Minibinder design against a DUF4375 domain-containing protein

A tryptophan near the N-terminus marks the binding site on this target, a DUF4375 domain-containing protein from Blastocatellia. The starting design, an 89-residue minibinder, meets it with helices 4 and 5. All structures and binding effects here are model predictions, and experiments might show otherwise.

Target sequence: METEDPLAGIWNDLPLTDDVDENLAWYRRLTRVQQVIYSTSNLTAEVYNGGFHQYFDNSSGLNAPEAADNFQELGLDDVADLVKEAMLVFGSDFPRDREARQAFLEAIPGDEPSEWNPFFLLDDRFYEIIKIPGAPPLHDEDRLTVALKNLVVKADS

Starting binder: MLEEALEEAESLSVEEAKEEIEALVNDPDFSEDEVLEFIAQVLRSFKKSGDDDGVREILSLASDIFSLLEPGKFRYLLSVVASDNDRRR

Co-folded model of the target and the binder:
């Protein structure tokens, strides 16, 4: 058995567009393990870089429902719940369309981050709960890293 | 030098970029972080020029190099691809 990149091959037809149907079709062609790895890693990358505001402003945010479910599958229920809280900022009918999310975010009034960025406190919670308890700041691994490594080992057995 | 690699990255074809990345990976004089930053610059260049096939091929190579065991490094590259920097005004 080869110890290879679990994401090998998925990049060949990555849409690199905002189109919801193309992105969902691509996502659905992934194996279950690949879906879990990609969706949770993509969200985490965006949130580390620019918070949930960036995640939802970018095409990446279209997969938020899947990311939430996949964090729960990994046993990271607190993270899954946080993602669901963030999604509810848009209401009970989460808009997968990027332009719809961008229009919603642009319409939020306010001069202060706590007013125009509804994710300000949720970002802080994400940064706190994703850490491995006791790990130093800026540690290379987090709870997601550990969970994904365990997922890959389990899938190979 | 990293600055020289930056200038080089902007002029490389996809195949030239892949060859250079593989050479840097095997070069004991370059750290993993230096290779990572070169890959990030290649991705930024292809994104800026709209070379979607280049982005896909470099992501595929980087995924193989950094794998799940180096997740902080690969996540950095995902954020580079997700960025909308080229469309800012």
């Amino acid at each position: 058995m080869e110890t290879e990149d679990p994401l090998a091959g998925i990049w060949n037809d990555l849409p690199l567009t905002d189109d919801v149907d193309e992105n969902l079709a691509w996502y659905r062609r992934l194996t279950r393990v690949q879906q879990v790895i990609y969706s949770t890693s993509n969200l985490t990358a965006e949130v580390y870089n620019g918070g949930f505001h960036q995640y939802f402003d970018n095409s990446s945010g279209l997969n938020a429902p899947e990311a939430a479910d996949n964090f729960q599958e990994l046993g990271l229920d607190d993270v899954a719940d946080l993602v669901k809280e963030a999604m509810l900022v848009f209401g009970s009918d989460f808009p997968r369309d990027r332009e719809a999310r961008q229009a919603f975010l642009e319409a939020i009034p306010g001069d202060e981050p706590s007013e125009w960025n509804p994710f300000f406190l949720l970002d802080d919670r994400f940064y706190e709960i994703i850490k491995i308890p006791g790990a130093p700041p800026l540690h290379d691994e987090d709870r997601l890293t550990v969970a994904l490594k365990n997922l890959v080992v389990k899938a190979d057995s | 030098m990293l600055e020289e690699a930056l200038e080089e990255a902007e002029s490389l074809s996809v195949e030239e970029a892949k060859e250079e990345i593989e050479a840097l990976v095997n070069d004991p004089d370059f750290s993993e972080d230096e290779v990572l930053e070169f890959i990030a610059q290649v991705l930024r260049s292809f994104k800026k020029s709209g070379d979607d096939d280049g982005v896909r091929e470099i992501l595929s190579l980087a995924s193989d190099i950094f794998s799940l065991l180096e997740p902080g490094k690969f996540r950095y590259l995902l954020s580079v691809v997700a960025s909308d920097n080229d469309r800012r005004r």

Each variant is made from the template, the best design so far. Mutations are always in the binder.

The first variant carries L69F, F74Y, R75Y and V81A. Binder Leu69 touches target Lys149, Phe74 rests on target Trp11, Arg75 forms a salt bridge with target Asp142, and Val81 grazes target Leu16. So here's the deal with this variant: it is predicted to bind far worse. Tyr74 hydrogen-bonds to Trp11, but the salt bridge disappears, Phe69 has no steady partner and the binder shifts. Losing the charge pair may contribute.

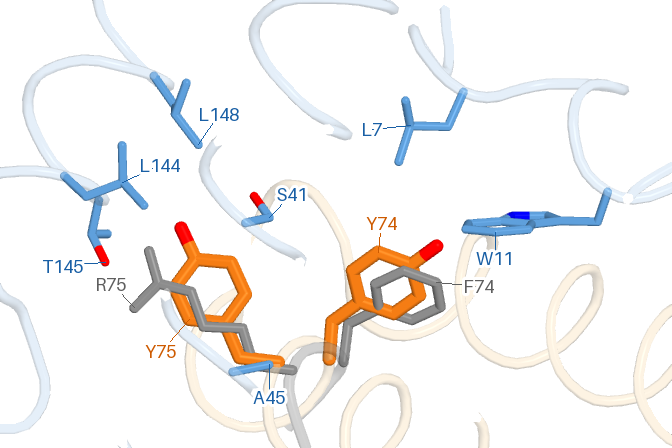
R75Y and F74Y near target Trp11, Ser41 and Leu144, with old side chains gray, new ones orange and target residues blue. Here and below, any dashes link polar atoms that lie close in one sampled model; the text counts only contacts that most of the models share.

E20R changes a helix 2 glutamate with no stable target contact, and S60A a helix 4 serine against target Trp11. Versus the template, the pair is predicted to bind better, and both mutations are carried forward. Arg20 stays out of the interface, while Ala60 still touches Trp11. A methyl group may suit the indole ring better than a hydroxyl, though neither mutation is tested alone.

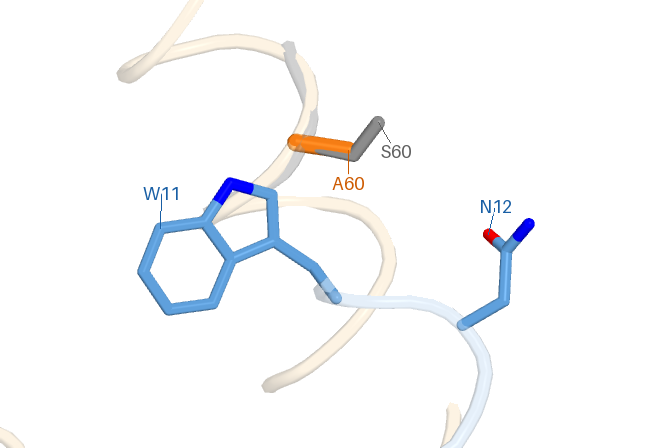
S60A beside target Trp11 and Asn12.

Next come D52E, R56K, S63E and D84S. Binder Asp52 touches target Leu16, Arg56 hydrogen-bonds to the backbone of target Leu14, Ser63 hydrogen-bonds to target Asp5 and Trp11, and Asp84 brushes target Arg98. It seems that this set is highly unfavorable to predicted binding. The binder cannot be placed reliably, so its new contacts are unknown. Glu63 might repel Asp5, and lysine may not reproduce arginine's hold on the backbone.

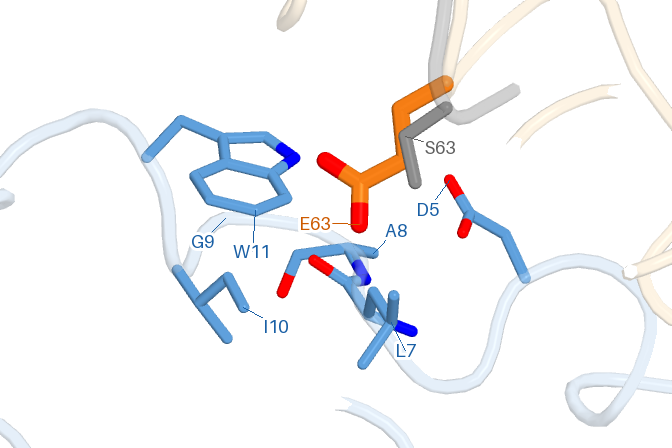
S63E with target Asp5, Leu7 and Trp11.

A82F and S83N alter the end of helix 5, where Ala82 touches target Glu46 and Ser83 just reaches target Asn58. Set against the template, this variant is a roughly equivalent binder in the model and is not kept. Phe82 reaches target Leu14, Tyr38 and Asn42, but binder Arg56 stops packing against Leu14, so gain and loss may cancel.

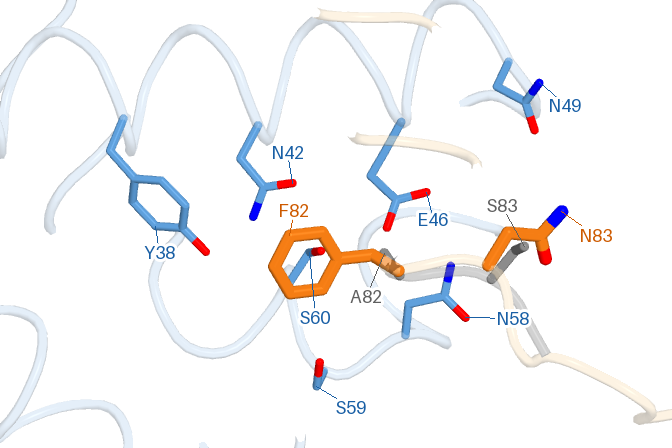
A82F and S83N among target Tyr38, Asn42, Glu46 and Asn58.

D64V and L68V lie in helix 4. Asp64 makes a backbone hydrogen bond to target Asp5 despite their like charges, and Leu68 contacts target Thr3, Pro6 and Val152. Here the prediction is worse binding. Val68 touches target Pro6 and Leu7, but the binder moves, parting its Ser63 from target Trp11 and its Ser67 from Asp5. Valine's branched side chain is a poor helix former, which may outweigh any relief of charge repulsion.

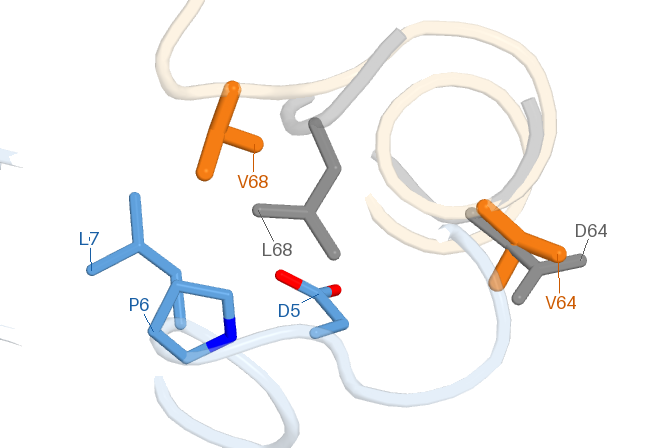
L68V and D64V near target Asp5, Pro6 and Leu7, with the old binder laid onto the new pose.

Another variant combines D52K, P71V, R75Q and V81G. Asp52 and, faintly, Val81 touch target Leu16, Pro71 sits on target Thr145, and Arg75 bonds to target Asp142 and Thr145. Versus the template, it is predicted to bind far worse. Lys52 gains a hydrogen bond to the Leu16 backbone, but the pose changes and Gln75 keeps only a contact with target Ala45. The lost salt bridge is again a suspect, and glycine may also loosen helix 5.

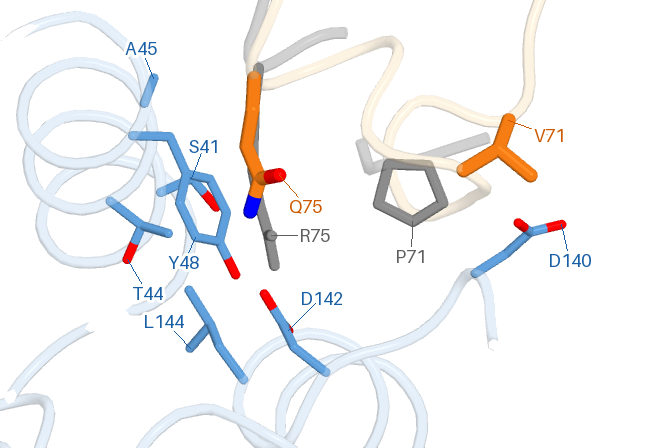
R75Q and P71V with target Ala45, Asp140 and Asp142.

L59F, L68R, R87K and R89T span helix 4 and the tail. Leu59 lies on target Trp11 and Leu68 on target Thr3, Pro6 and Val152, while Arg87 skims target Gln102 and Glu106 and Arg89 is free. Placed in the template, these mutations appear strongly unfavorable to modelled binding. Arg68 pairs with target Glu2, and Phe59 stays on Trp11 in a displaced pose. The larger ring may crowd the tryptophan.

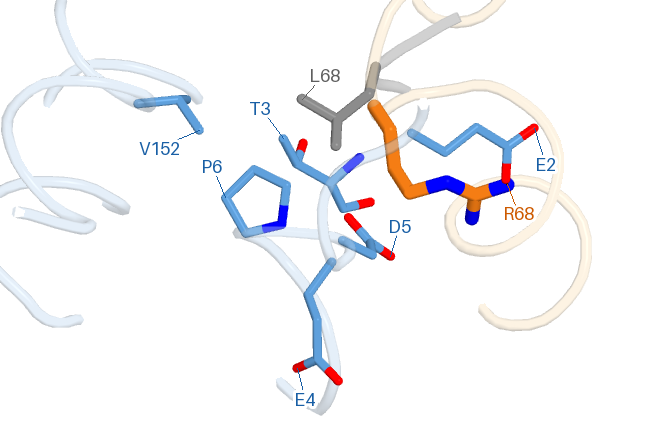
L68R near target Glu2, Pro6 and Val152.

D52L, R56V and L59F run along one face of helix 4. Asp52 touches target Leu16, Arg56 lies across target Trp11, Leu14 and Leu16, and Leu59 meets Trp11. Set against the template, this variant is a far weaker predicted binder, with no trustworthy placement. Although this target patch is largely hydrophobic, valine has neither arginine's reach nor its side-chain hydrogen bond donors, which could explain part of the loss.

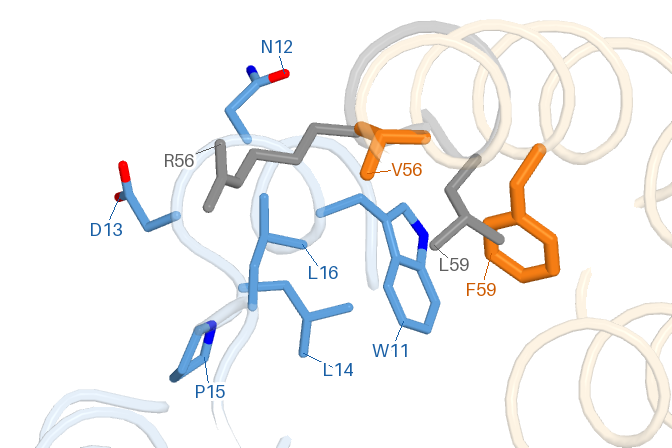
R56V and L59F with target Trp11, Leu14 and Leu16.

The next set is D52F, A60N, S63K and R87N. Asp52 rests on target Leu16, Ala60 and Ser63 contact target Trp11, Ser63 also bonds to target Asp5, and Arg87 brushes target Gln102 and Glu106. The story with this variant is far worse predicted binding. Lys63 forms a salt bridge with Asp5 but leaves Trp11, and in the shifted pose binder Asp64 and Ser67 lose their hydrogen bonds to Asp5. Longer side chains may fit poorly beside the tryptophan.

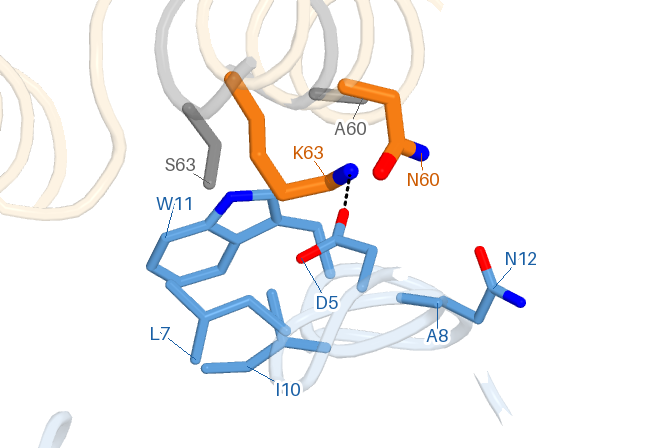
S63K and A60N around target Asp5, Leu7 and Trp11.

R56Y, S63V and S79R replace the arginine bonded to the target's Leu14 backbone, the serine bonded to target Asp5 and Trp11, and a helix 5 serine against target Ala45 and Asn49. Versus the template, the variant is computed to bind far worse. No dependable pose emerges. Disrupted hydrogen bonding along helix 4 and added bulk at binder position 79 are both plausible causes.

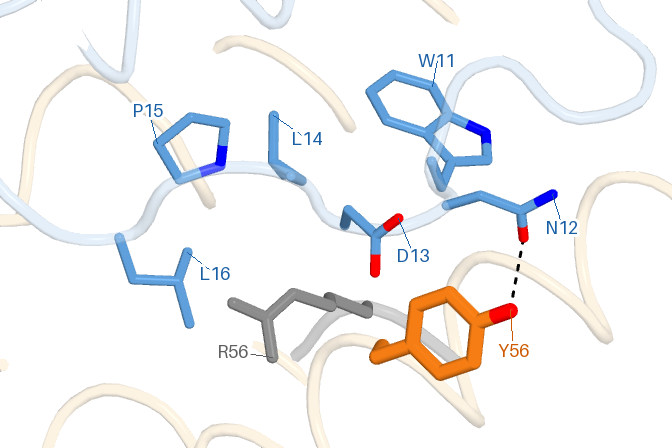
R56Y beside target Trp11, Leu14, Pro15 and Leu16.

E32L, S67L and A82F touch three helices. Glu32 has no steady partner, Ser67 hydrogen-bonds to target Asp5, and Ala82 meets target Glu46. It seems that this combination is favorable to predicted binding, and it becomes the template. Leu67 lies against target Pro6 and Leu7, Phe82 covers target Leu14 and Tyr38, and binder Asp84 gains a backbone hydrogen bond to target Asn58. Extra hydrophobic burial is a likely reason, but A82F brings no gain when paired with S83N, and no single mutation can be credited.

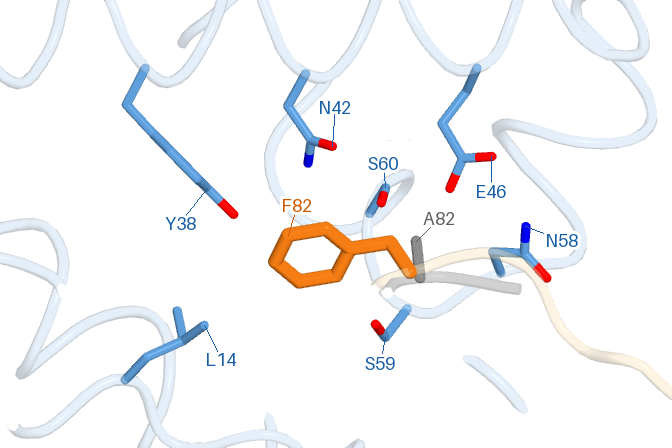
A82F among target Leu14, Tyr38, Asn42 and Glu46.

D52Y, L68K, E70H and R89Y follow. Asp52 touches target Leu16 and Leu68 touches target Thr3 and Pro6, while Glu70 and Arg89 make no lasting contact. Set against the template, this variant is a stronger predicted binder, and all four mutations are kept. Lys68 lies along target Leu7 and Val152 and forms a salt bridge with target Asp156. Tyr52 stays on Leu16, Tyr89 hydrogen-bonds to target His139, and His70 remains free. Lysine may suit its spot by offering both a hydrocarbon stem and a charged tip.

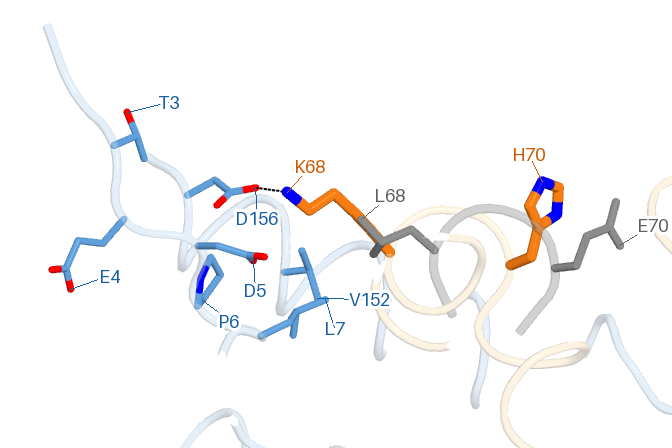
L68K and E70H with target Leu7, Val152 and Asp156.

L59V, F74L and S79L change Leu59 and Phe74, both on target Trp11, and Ser79, against target Ala45 and Asn49. The upshot for this variant is worse predicted binding. The new residues keep those partners, but the binder shifts, and its Ser63 and Arg56 lose hydrogen bonds to target Trp11 and Pro15, respectively. Smaller side chains may cradle the tryptophan less well, or Leu79 may push helix 5 aside.

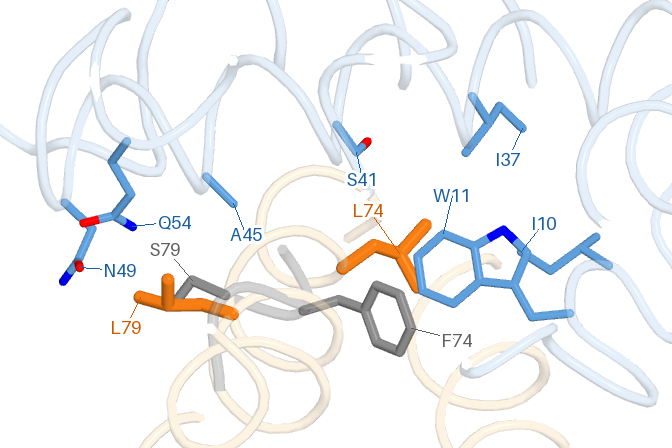
S79L and F74L near target Ile10, Trp11, Ala45 and Asn49.

L67S and Y89R restore two starting residues, removing Leu67 from target Leu7 and Ile37 and Tyr89 from target His139. Versus the template, the pair is predicted to bind about equally well, and the template stands. Arg89 has no steady contact, but binder Ser67, Ser63 and the Asp64 backbone regain hydrogen bonds to target Asp5. These may compensate for the lost packing, so neither Leu67 nor Tyr89 looks essential.

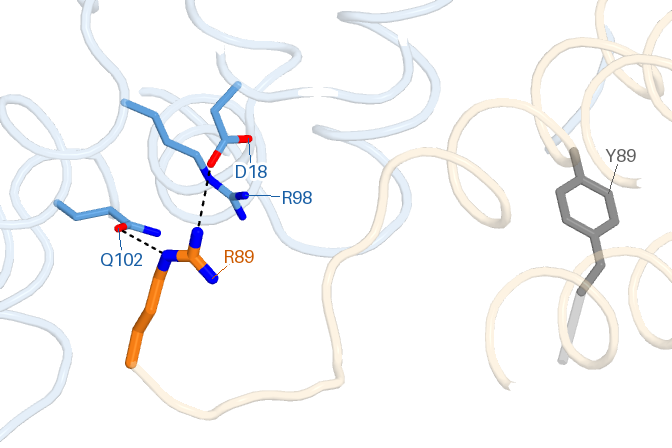
Y89R with target Asp18, Arg98 and Gln102, with the old binder laid onto the new pose.

F82I and N85A replace the ring against target Leu14, Tyr38 and Asn42 and a loop asparagine hydrogen-bonded to target Gln54. In the template, they seem very unfavorable to computed binding. Ile82 reaches only Asn42, Ala85 loses Gln54, and binder Arg56 gives up contacts along target Asp13 to Pro15. The missing ring, the missing hydrogen bond or both could be responsible.

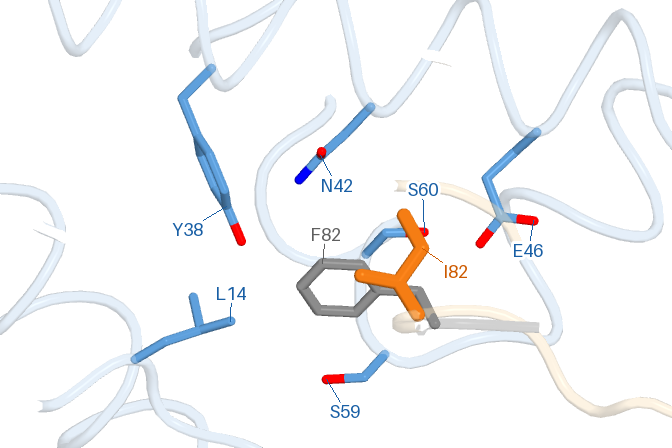
F82I among target Leu14, Tyr38 and Asn42.

The best design carries E20R, E32L, D52Y, S60A, S67L, L68K, E70H, A82F and R89Y. It is predicted to bind far better than the start, with a confidently modelled interface.

Final binder: MLEEALEEAESLSVEEAKERIEALVNDPDFSLDEVLEFIAQVLRSFKKSGDYDGVREILALASDIFLKLHPGKFRYLLSVVFSDNDRRY

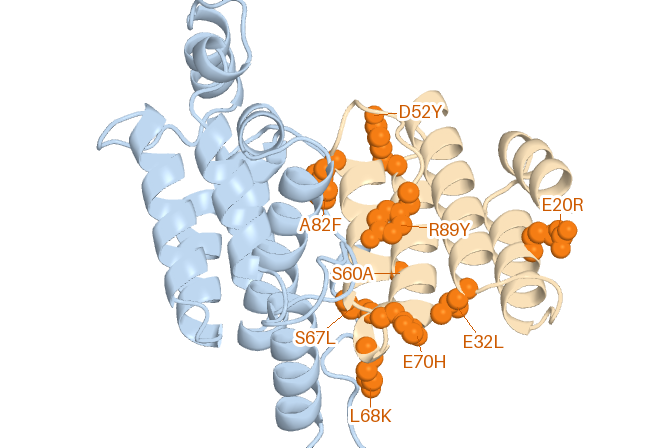
The final complex, with the target pale blue, the binder pale orange and side chains that differ from the start as orange spheres.

The predictions favor a binder that fits closely around target Trp11, using Leu59, Phe74 and Leu78 for packing, a small residue at position 60 and a small hydrogen-bonding Ser63. Binder arginines flank this core: Arg56 bonds to the backbone of target Leu14 and Pro15, and Arg75 pairs with target Asp142. Every variant replacing Arg56, Ser63 or Arg75 has far worse predicted binding, though always with other mutations present.

At the edges, the favored design has an aromatic Phe82 against target Leu14 and Tyr38, a polar Asn85 at target Gln54, and a long, positive Lys68 reaching target Asp156. Binder position 67 appears to accept either leucine for packing or serine for hydrogen bonding. The predictions argue against resizing the side chains that enclose Trp11, adding valines to helix 4, or gaining a peripheral contact at the cost of moving the binder off its core interactions.